Scientist: The target is the autoproteolytic subunit of the bacterial translesion error-prone DNA polymerase V: MISIPSPSPPRAARPLFLSRVPAGFPSPADDYVECSLDLNEHLIAHREATFFVRVKGHSMTGAGIRDGDLLVVDRSLEAGDGDIVVAVVDGELTVKRLSRRGGTVRLLPESPGCEPIEFKDGQELTVWGVVTSVIHRVK

The starting design is a 78-residue minibinder: SLEEKIEELKKMNPDDPDYIKKMYEILEEAQKMLNSGEITKKQFQRVLTKLGVLAQEKDEEVANRFMRILQNIDPDIQ

Predicted complex (target, then binder):
Amino acid sequence: MISIPSPSPPRAARPLFLSRVPAGFPSPADDYVECSLDLNEHLIAHREATFFVRVKGHSMTGAGIRDGDLLVVDRSLEAGDGDIVVAVVDGELTVKRLSRRGGTVRLLPESPGCEPIEFKDGQELTVWGVVTSVIHRVK
Amino acid sequence: SLEEKIEELKKMNPDDPDYIKKMYEILEEAQKMLNSGEITKKQFQRVLTKLGVLAQEKDEEVANRFMRILQNIDPDIQ
Repeated sequence: MISIPSPSPPRAARPLFLSRVPAGFPSPADDYVECSLDLNEHLIAHREATFFVRVKGHSMTGAGIRDGDLLVVDRSLEAGDGDIVVAVVDGELTVKRLSRRGGTVRLLPESPGCEPIEFKDGQELTVWGVVTSVIHRVK
Repeated sequence: SLEEKIEELKKMNPDDPDYIKKMYEILEEAQKMLNSGEITKKQFQRVLTKLGVLAQEKDEEVANRFMRILQNIDPDIQ
């Protein structure tokens, strides 16, 4: 049984990731297959600040993020212009592209027909983390 | 109500030694109401999200803990 990587020494990695991508990704809830790729080390730079959340909806399809995708979210990163973020707007979670252009902060969808969220004085935006990877099931 | 308690928490001095304790009290109440069916999962998610915003401003480790709880409930993110 392969356990979740600890903050101590990393587990031995298999170098075959790019040449042999297994059918199906290890589930976060399942925690392990015996012969898995060492994707935790590849995807998780800061284990204690990394979270996995599933997208519901279609506002980011233009960025390659589809309904049901799993987002790898790093809360240790400072979000910059152009980053895809998980954010809180008026108590609601959203995934959008952050724009700081023109002195205005906006959360931009990446889908036709979806409207940007603009922030004015007194309106709160909290960025919870930067999306560093998207895990898409092709089945 | 849970919303009234969150609004009262927002008015507290974040350096009050009871600030984090009150966050957990609100979370515990919300969990009990979820278990009894008094609130839905979406309502519970909203409470978690609002508390997480406040925690992020005060204590990153508490914020990470709230985010773990949020992750585990399979939240709605649009």

How does it sit?

Colleague: The structures and binding effects are all computed, not measured, and may be mistaken. The binder's third and fourth helices cover a hydrophobic surface formed by target Phe51, Val88, Leu93 and Trp128, with salt bridges to target Glu92 and Arg75. Its tail forms a short strand beside target Lys56, with binder Ile77 against target Val53, Leu93, Thr94 and Val95. This design is our initial reference.

Scientist: What does Arg46Leu + Asp76Glu do?

Colleague: It is predicted to be tolerated, and the reference stays. In the third helix, Arg46 gives up a salt bridge to target Glu92 and a hydrogen bond to the backbone of target Asp90, while leucine rests against target Gly91. In the tail, glutamate keeps the salt bridge to target Lys56. The arginine's polar contacts seem dispensable here.

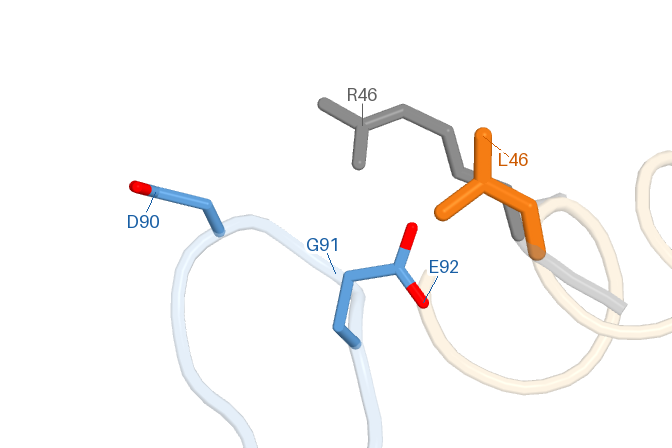
Arg46Leu near target Asp90, Gly91 and Glu92, with the old side chain gray, the new one orange and target residues blue. Each close-up shows one of several predicted models, with close polar atoms joined by dashes; the text goes by what most predictions agree on, which may be fewer bonds.

Scientist: And Glu60Asp + Leu70Val + Pro75Phe?

Colleague: Predicted affinity decreases sharply. Binder Asp60 still pairs with target Arg75, and Phe75 touches target Leu93 as the loop proline does. However, shortening Leu70 in the fourth helix loses its contacts with target Leu93 and Trp128. That lost reach is a plausible cause, though the swaps aren't separated.

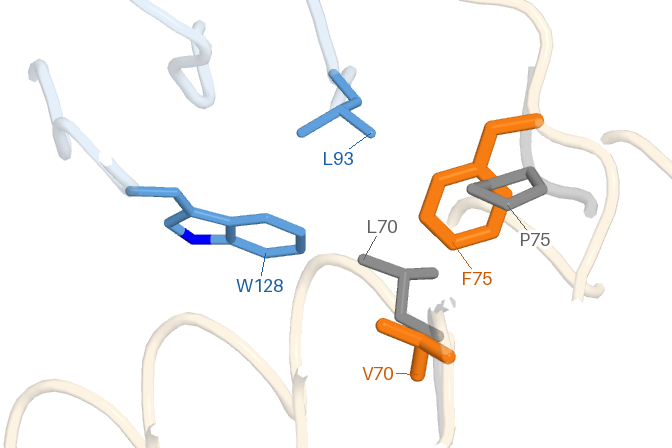
Pro75Phe and Leu70Val with target Leu93 and Trp128.

Scientist: How about Arg46Pro + Asp76Tyr?

Colleague: The pair is predicted to be damaging. Proline only grazes target Gly91, and tyrosine lies against target Lys56 without a salt bridge. Since leucine can replace Arg46, I would suspect proline's disruption of the helix, or the tail's lost charge pairing, more than the missing arginine.

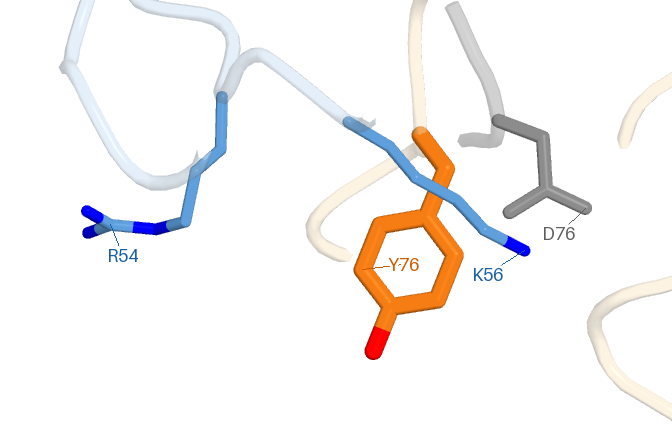
Asp76Tyr beside target Arg54 and Lys56.

Scientist: What happens with Gln45Lys + Ala63Tyr + Asp74Glu?

Colleague: Predicted affinity decreases greatly, and no reliable pose emerges. In the reference, binder Gln45 and Ala63 just brush target Leu93 and Arg75 respectively, while Asp74 pairs with target Lys56. Tyrosine might be too bulky for its spot, but there are no dependable new contacts to judge by.

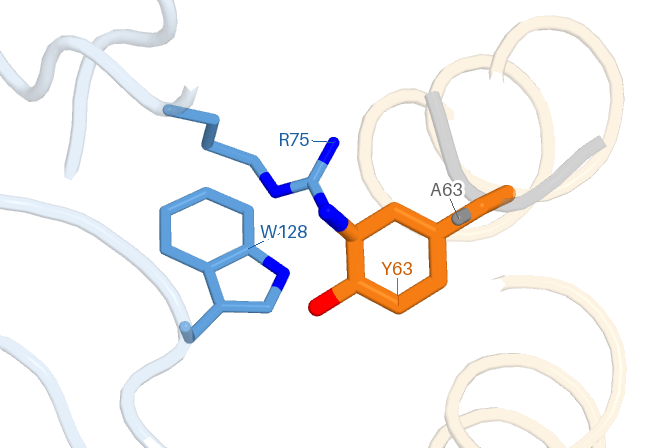
Ala63Tyr with target Arg75 and Trp128.

Scientist: And Lys41Tyr + Gln56Met + Asn64Arg?

Colleague: That is predicted to be severely damaging, with the binder's placement uncertain. It removes a like-charge pairing between binder Lys41 and target Lys56, but also replaces Gln56 and Asn64, which both hydrogen-bond to target Arg75. Methionine is a poor substitute for such bonding, and a second arginine could repel the target's.

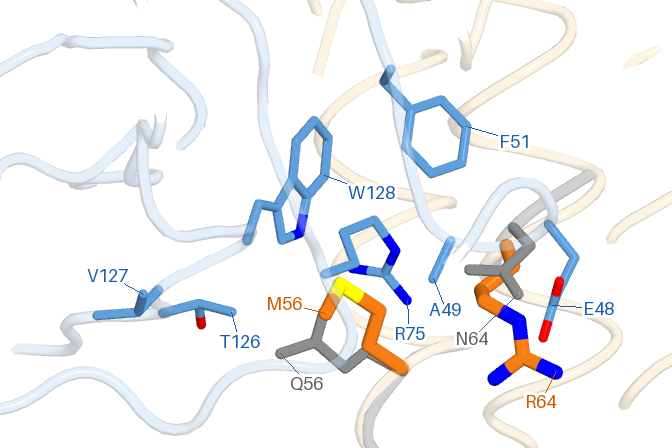
Asn64Arg and Gln56Met overlaid on the reference pose, near target Phe51, Arg75, Val127 and Trp128.

Scientist: What about Gly52Met + Gln78Ile?

Colleague: There is a large decrease in predicted affinity, and the binder shifts. Methionine in the third helix presses against target Trp128, which glycine hardly reaches. The terminal isoleucine loses Gln78's bonds to target Ser59 and Lys96 and takes up contacts with target Val53, Thr94 and Val95, the site binder Ile77 fills in the reference. Either bulky addition may be displacing the original fit.

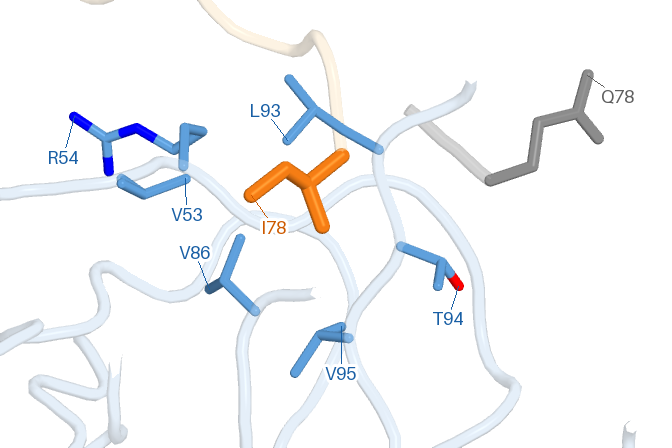
Gln78Ile near target Val53, Val86, Thr94 and Val95, with the old binder overlaid on the new pose.

Scientist: How does Thr49Phe + Arg68Leu fare?

Colleague: It is predicted to be very damaging, leaving no trustworthy pose. Binder Thr49 nestles among target Val88, Gly91, Leu93 and Trp128, where a ring may not fit. Binder Arg68 hydrogen-bonds to the backbone of target Arg47 and Thr50, which a leucine side chain cannot do.

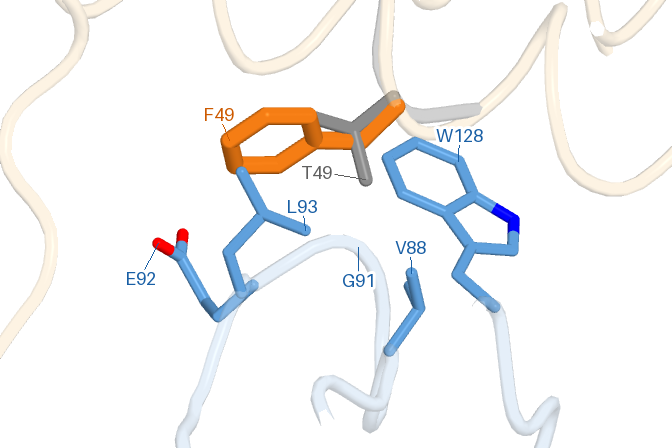
Thr49Phe overlaid on the reference pose, among target Val88, Gly91, Leu93 and Trp128.

Scientist: And Arg46Leu + Gln78His?

Colleague: Predicted affinity is about level, so the reference stands. Leucine again trades polar bonds for contact with target Gly91. Histidine bonds to the backbone of target Lys56, while its own backbone engages target Thr94, Val95 and Lys96. Bonding largely through the main chain may let this end accept different polar side chains.

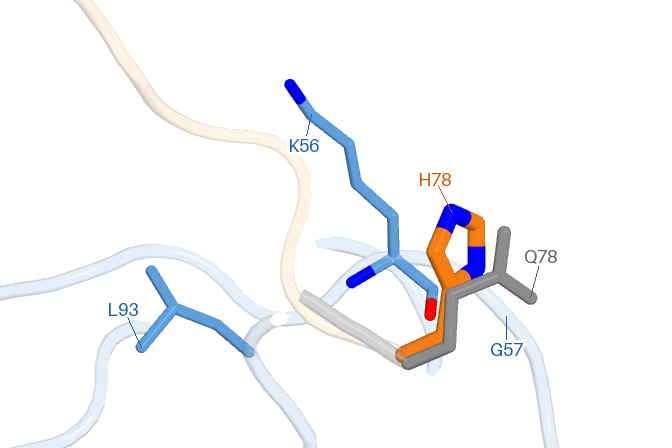
Gln78His with target Lys56, Gly57 and Leu93.

Scientist: What comes of Gly52Ala + Asn64Asp?

Colleague: Predicted affinity decreases. Alanine adds contact with target Trp128. Aspartate turns the hydrogen bond to target Arg75 into a salt bridge, but no longer leans on target Phe51. The contacts don't clearly explain the decline, though even a methyl group might crowd the tryptophan.

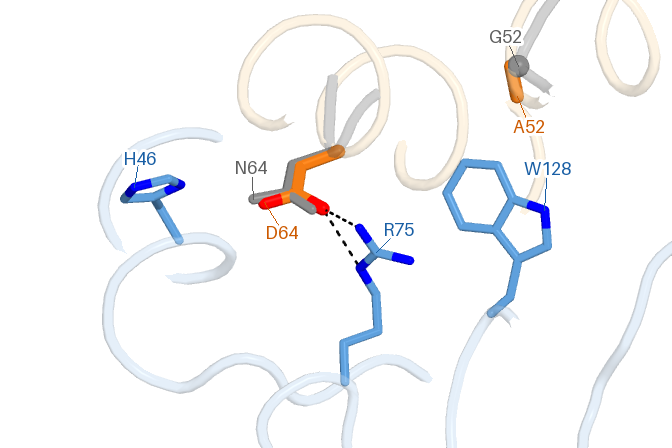
Asn64Asp and Gly52Ala near target Arg75 and Trp128, with the old binder overlaid on the new pose.

Scientist: And Ile77Val + Gln78Asn?

Colleague: These are predicted to be tolerated, without displacing the reference. Valine keeps isoleucine's hydrophobic partners and its backbone bond to target Lys56. Asparagine pairs backbone to backbone with target Leu93 and Val95, while binder Asp74 loses its salt bridge to target Lys56. Gains and losses may cancel.

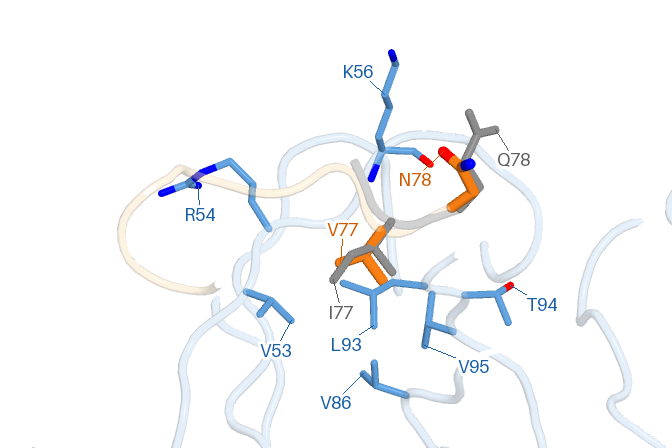
Ile77Val and Gln78Asn near target Val53, Lys56, Leu93 and Val95.

Scientist: What about Pro75Ala + Ile77Val?

Colleague: This variant is predicted to be advantageous and becomes the reference. Proline's contact with target Leu93 goes, but both Ala75 and Val77 now form backbone hydrogen bonds with target Arg54, which also gains a salt bridge from binder Asp74. Valine additionally touches target Val86. Alanine has the backbone NH that proline lacks, and valine suits strands, so together they probably extend the strand pairing.

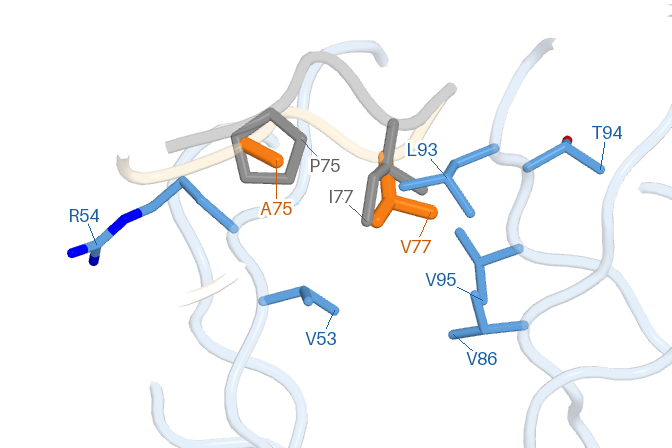
Ile77Val and Pro75Ala with target Val53, Arg54, Val86 and Leu93.

Scientist: How does Leu27Tyr + Gln31Arg + Asp76Glu compare?

Colleague: Predicted affinity increases, and all three swaps carry forward. Binder positions 27 and 31, in the second helix, have no lasting target contact before or after. Glu76 lies against target Lys56 just as aspartate does, and binder Val77 exchanges target Val86 for Val55. These contacts leave the gain unexplained.

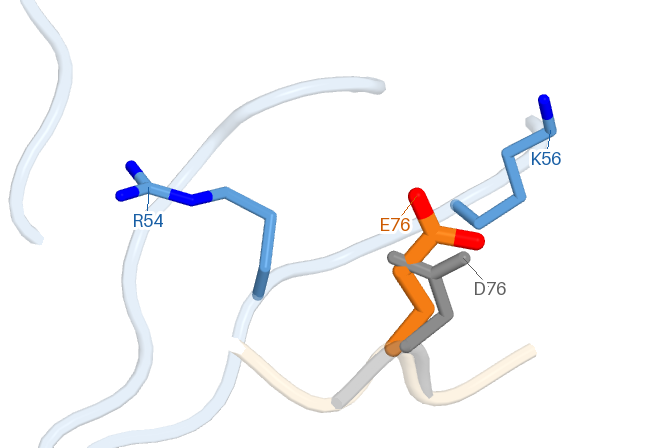
Asp76Glu beside target Arg54 and Lys56.

Scientist: And Val53Ala + Glu76Ile?

Colleague: That combination is predicted to be damaging. Alanine in the third helix still meets target Val88 and Thr126, and isoleucine still meets target Lys56. With the partners unchanged, I can only infer that alanine fills less space, or that an acid better suits the nearby lysine.

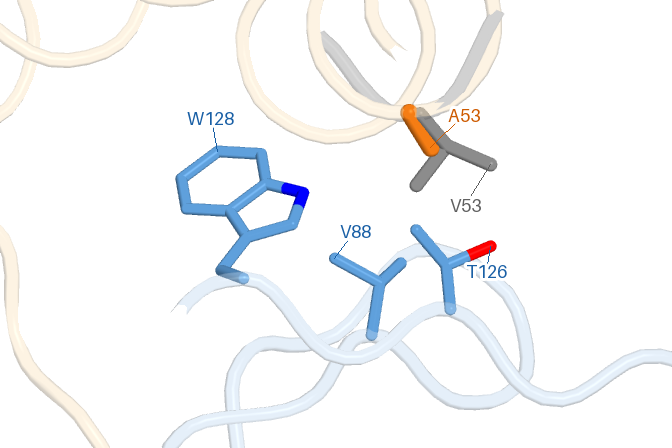
Val53Ala near target Val88, Thr126 and Trp128, with the old binder overlaid on the new pose.

Scientist: What does Thr49Ile + Gln71Met + Gln78Asn give?

Colleague: A steep decrease in predicted affinity. Isoleucine adds contacts with target Gly91 and Glu92, but binder Leu70 loses target Trp128. Methionine touches target Phe51 and Phe52 but forfeits Gln71's hydrogen bond to the latter's backbone. Asparagine pairs with target Leu93 and Val95, as in an earlier tolerated variant, so the two helix swaps are likelier causes.

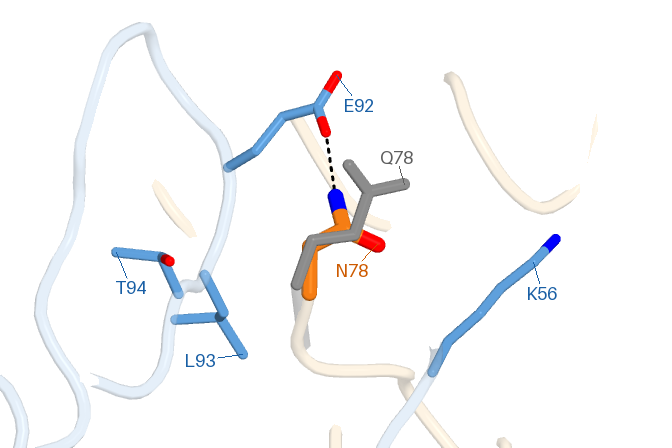
Gln78Asn near target Lys56, Glu92, Leu93 and Thr94.

Scientist: And Ala63Leu + Gln78Asn?

Colleague: Predicted affinity increases, making this the reference. Leucine in the fourth helix reaches target Arg75 and Trp128, where alanine only skims the arginine. Binder Gln56 moves a hydrogen bond from that arginine to the tryptophan. Asn78 gives up target Lys56 and Ser59 but adds backbone bonds to target Thr94 and Val95. Filling a gap and securing the tail could both contribute.

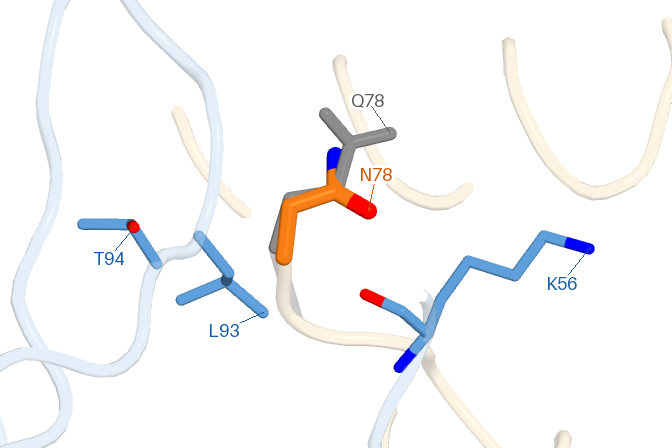
Gln78Asn with target Lys56, Leu93 and Thr94.

Scientist: How about Gln45Arg + Gly52Leu + Val77Ile?

Colleague: It is predicted to be highly damaging, and the pose cannot be trusted. Binder Gln45 and Gly52 only skirt target Leu93 and Trp128 respectively, while Val77 anchors the tail. Isoleucine fits there in the starting design, so I suspect crowding at position 52, where every enlargement accompanies a decline, though never as a lone swap.

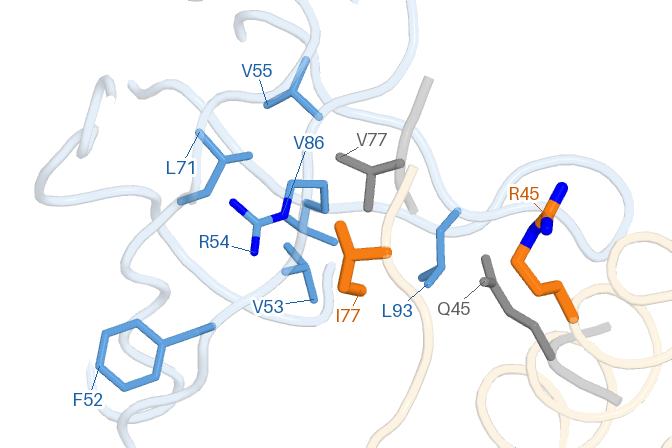
Val77Ile and Gln45Arg overlaid on the reference pose, near target Val53, Val55, Val86 and Leu93.

Scientist: And Gln56Asn + Met67Leu?

Colleague: Predicted affinity decreases drastically, with no convincing placement. Binder Gln56 bonds to target Trp128 and the backbone of target Val127, and Met67 spans target Phe51, Arg75 and Trp128. Both swaps look conservative, but the shorter side chains may not reach those partners.

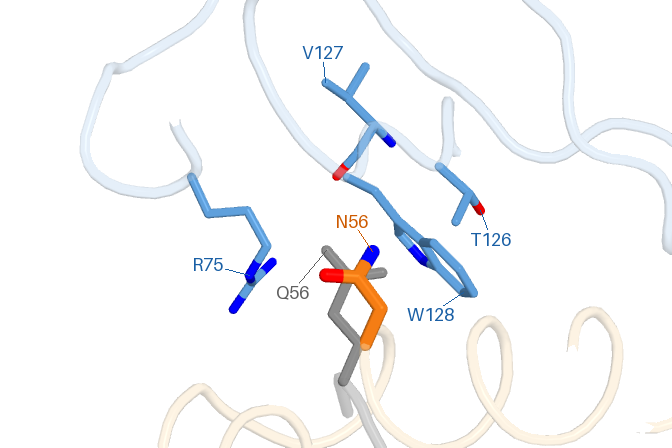
Gln56Asn overlaid on the reference pose, near target Arg75, Thr126, Val127 and Trp128.

Scientist: Which design is best overall?

Colleague: The one carrying Leu27Tyr + Gln31Arg + Ala63Leu + Pro75Ala + Asp76Glu + Ile77Val + Gln78Asn. Its predicted affinity is far above the start's, and its interface is modelled with confidence: SLEEKIEELKKMNPDDPDYIKKMYEIYEEARKMLNSGEITKKQFQRVLTKLGVLAQEKDEEVLNRFMRILQNIDAEVN

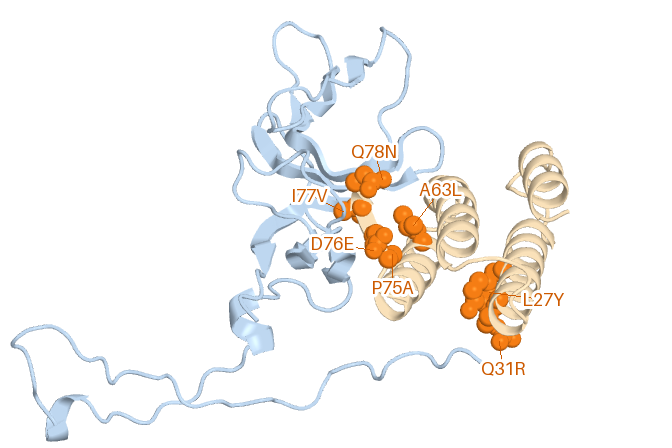
The final complex, with the target pale blue, the binder pale orange and side chains that differ from the start as orange spheres.

Scientist: So what does this target want from a binder?

Colleague: The predictions favor a tail that pairs its backbone with target Arg54, Lys56, Leu93 and Val95. That means alanine rather than proline at binder position 75, valine in the hydrophobic site at 77, a polar residue at 78, and acids at 74 and 76 near the target's positive charges.

On the helices, they favor binder Leu63, Met67 and Leu70 around target Trp128, and Thr49 and Val53 against target Val88. Binder Gln56, Arg68 and Gln71 supply hydrogen bonds to the target backbone, while Glu60 and Asn64 engage target Arg75. Binder position 46 accepts arginine or leucine.

They disfavor bulk at binder positions 49 and 52, proline within the third helix, shortened side chains around target Trp128, and hydrophobic replacements for those backbone-bonding residues. Because every variant combines swaps, each of these preferences remains an inference.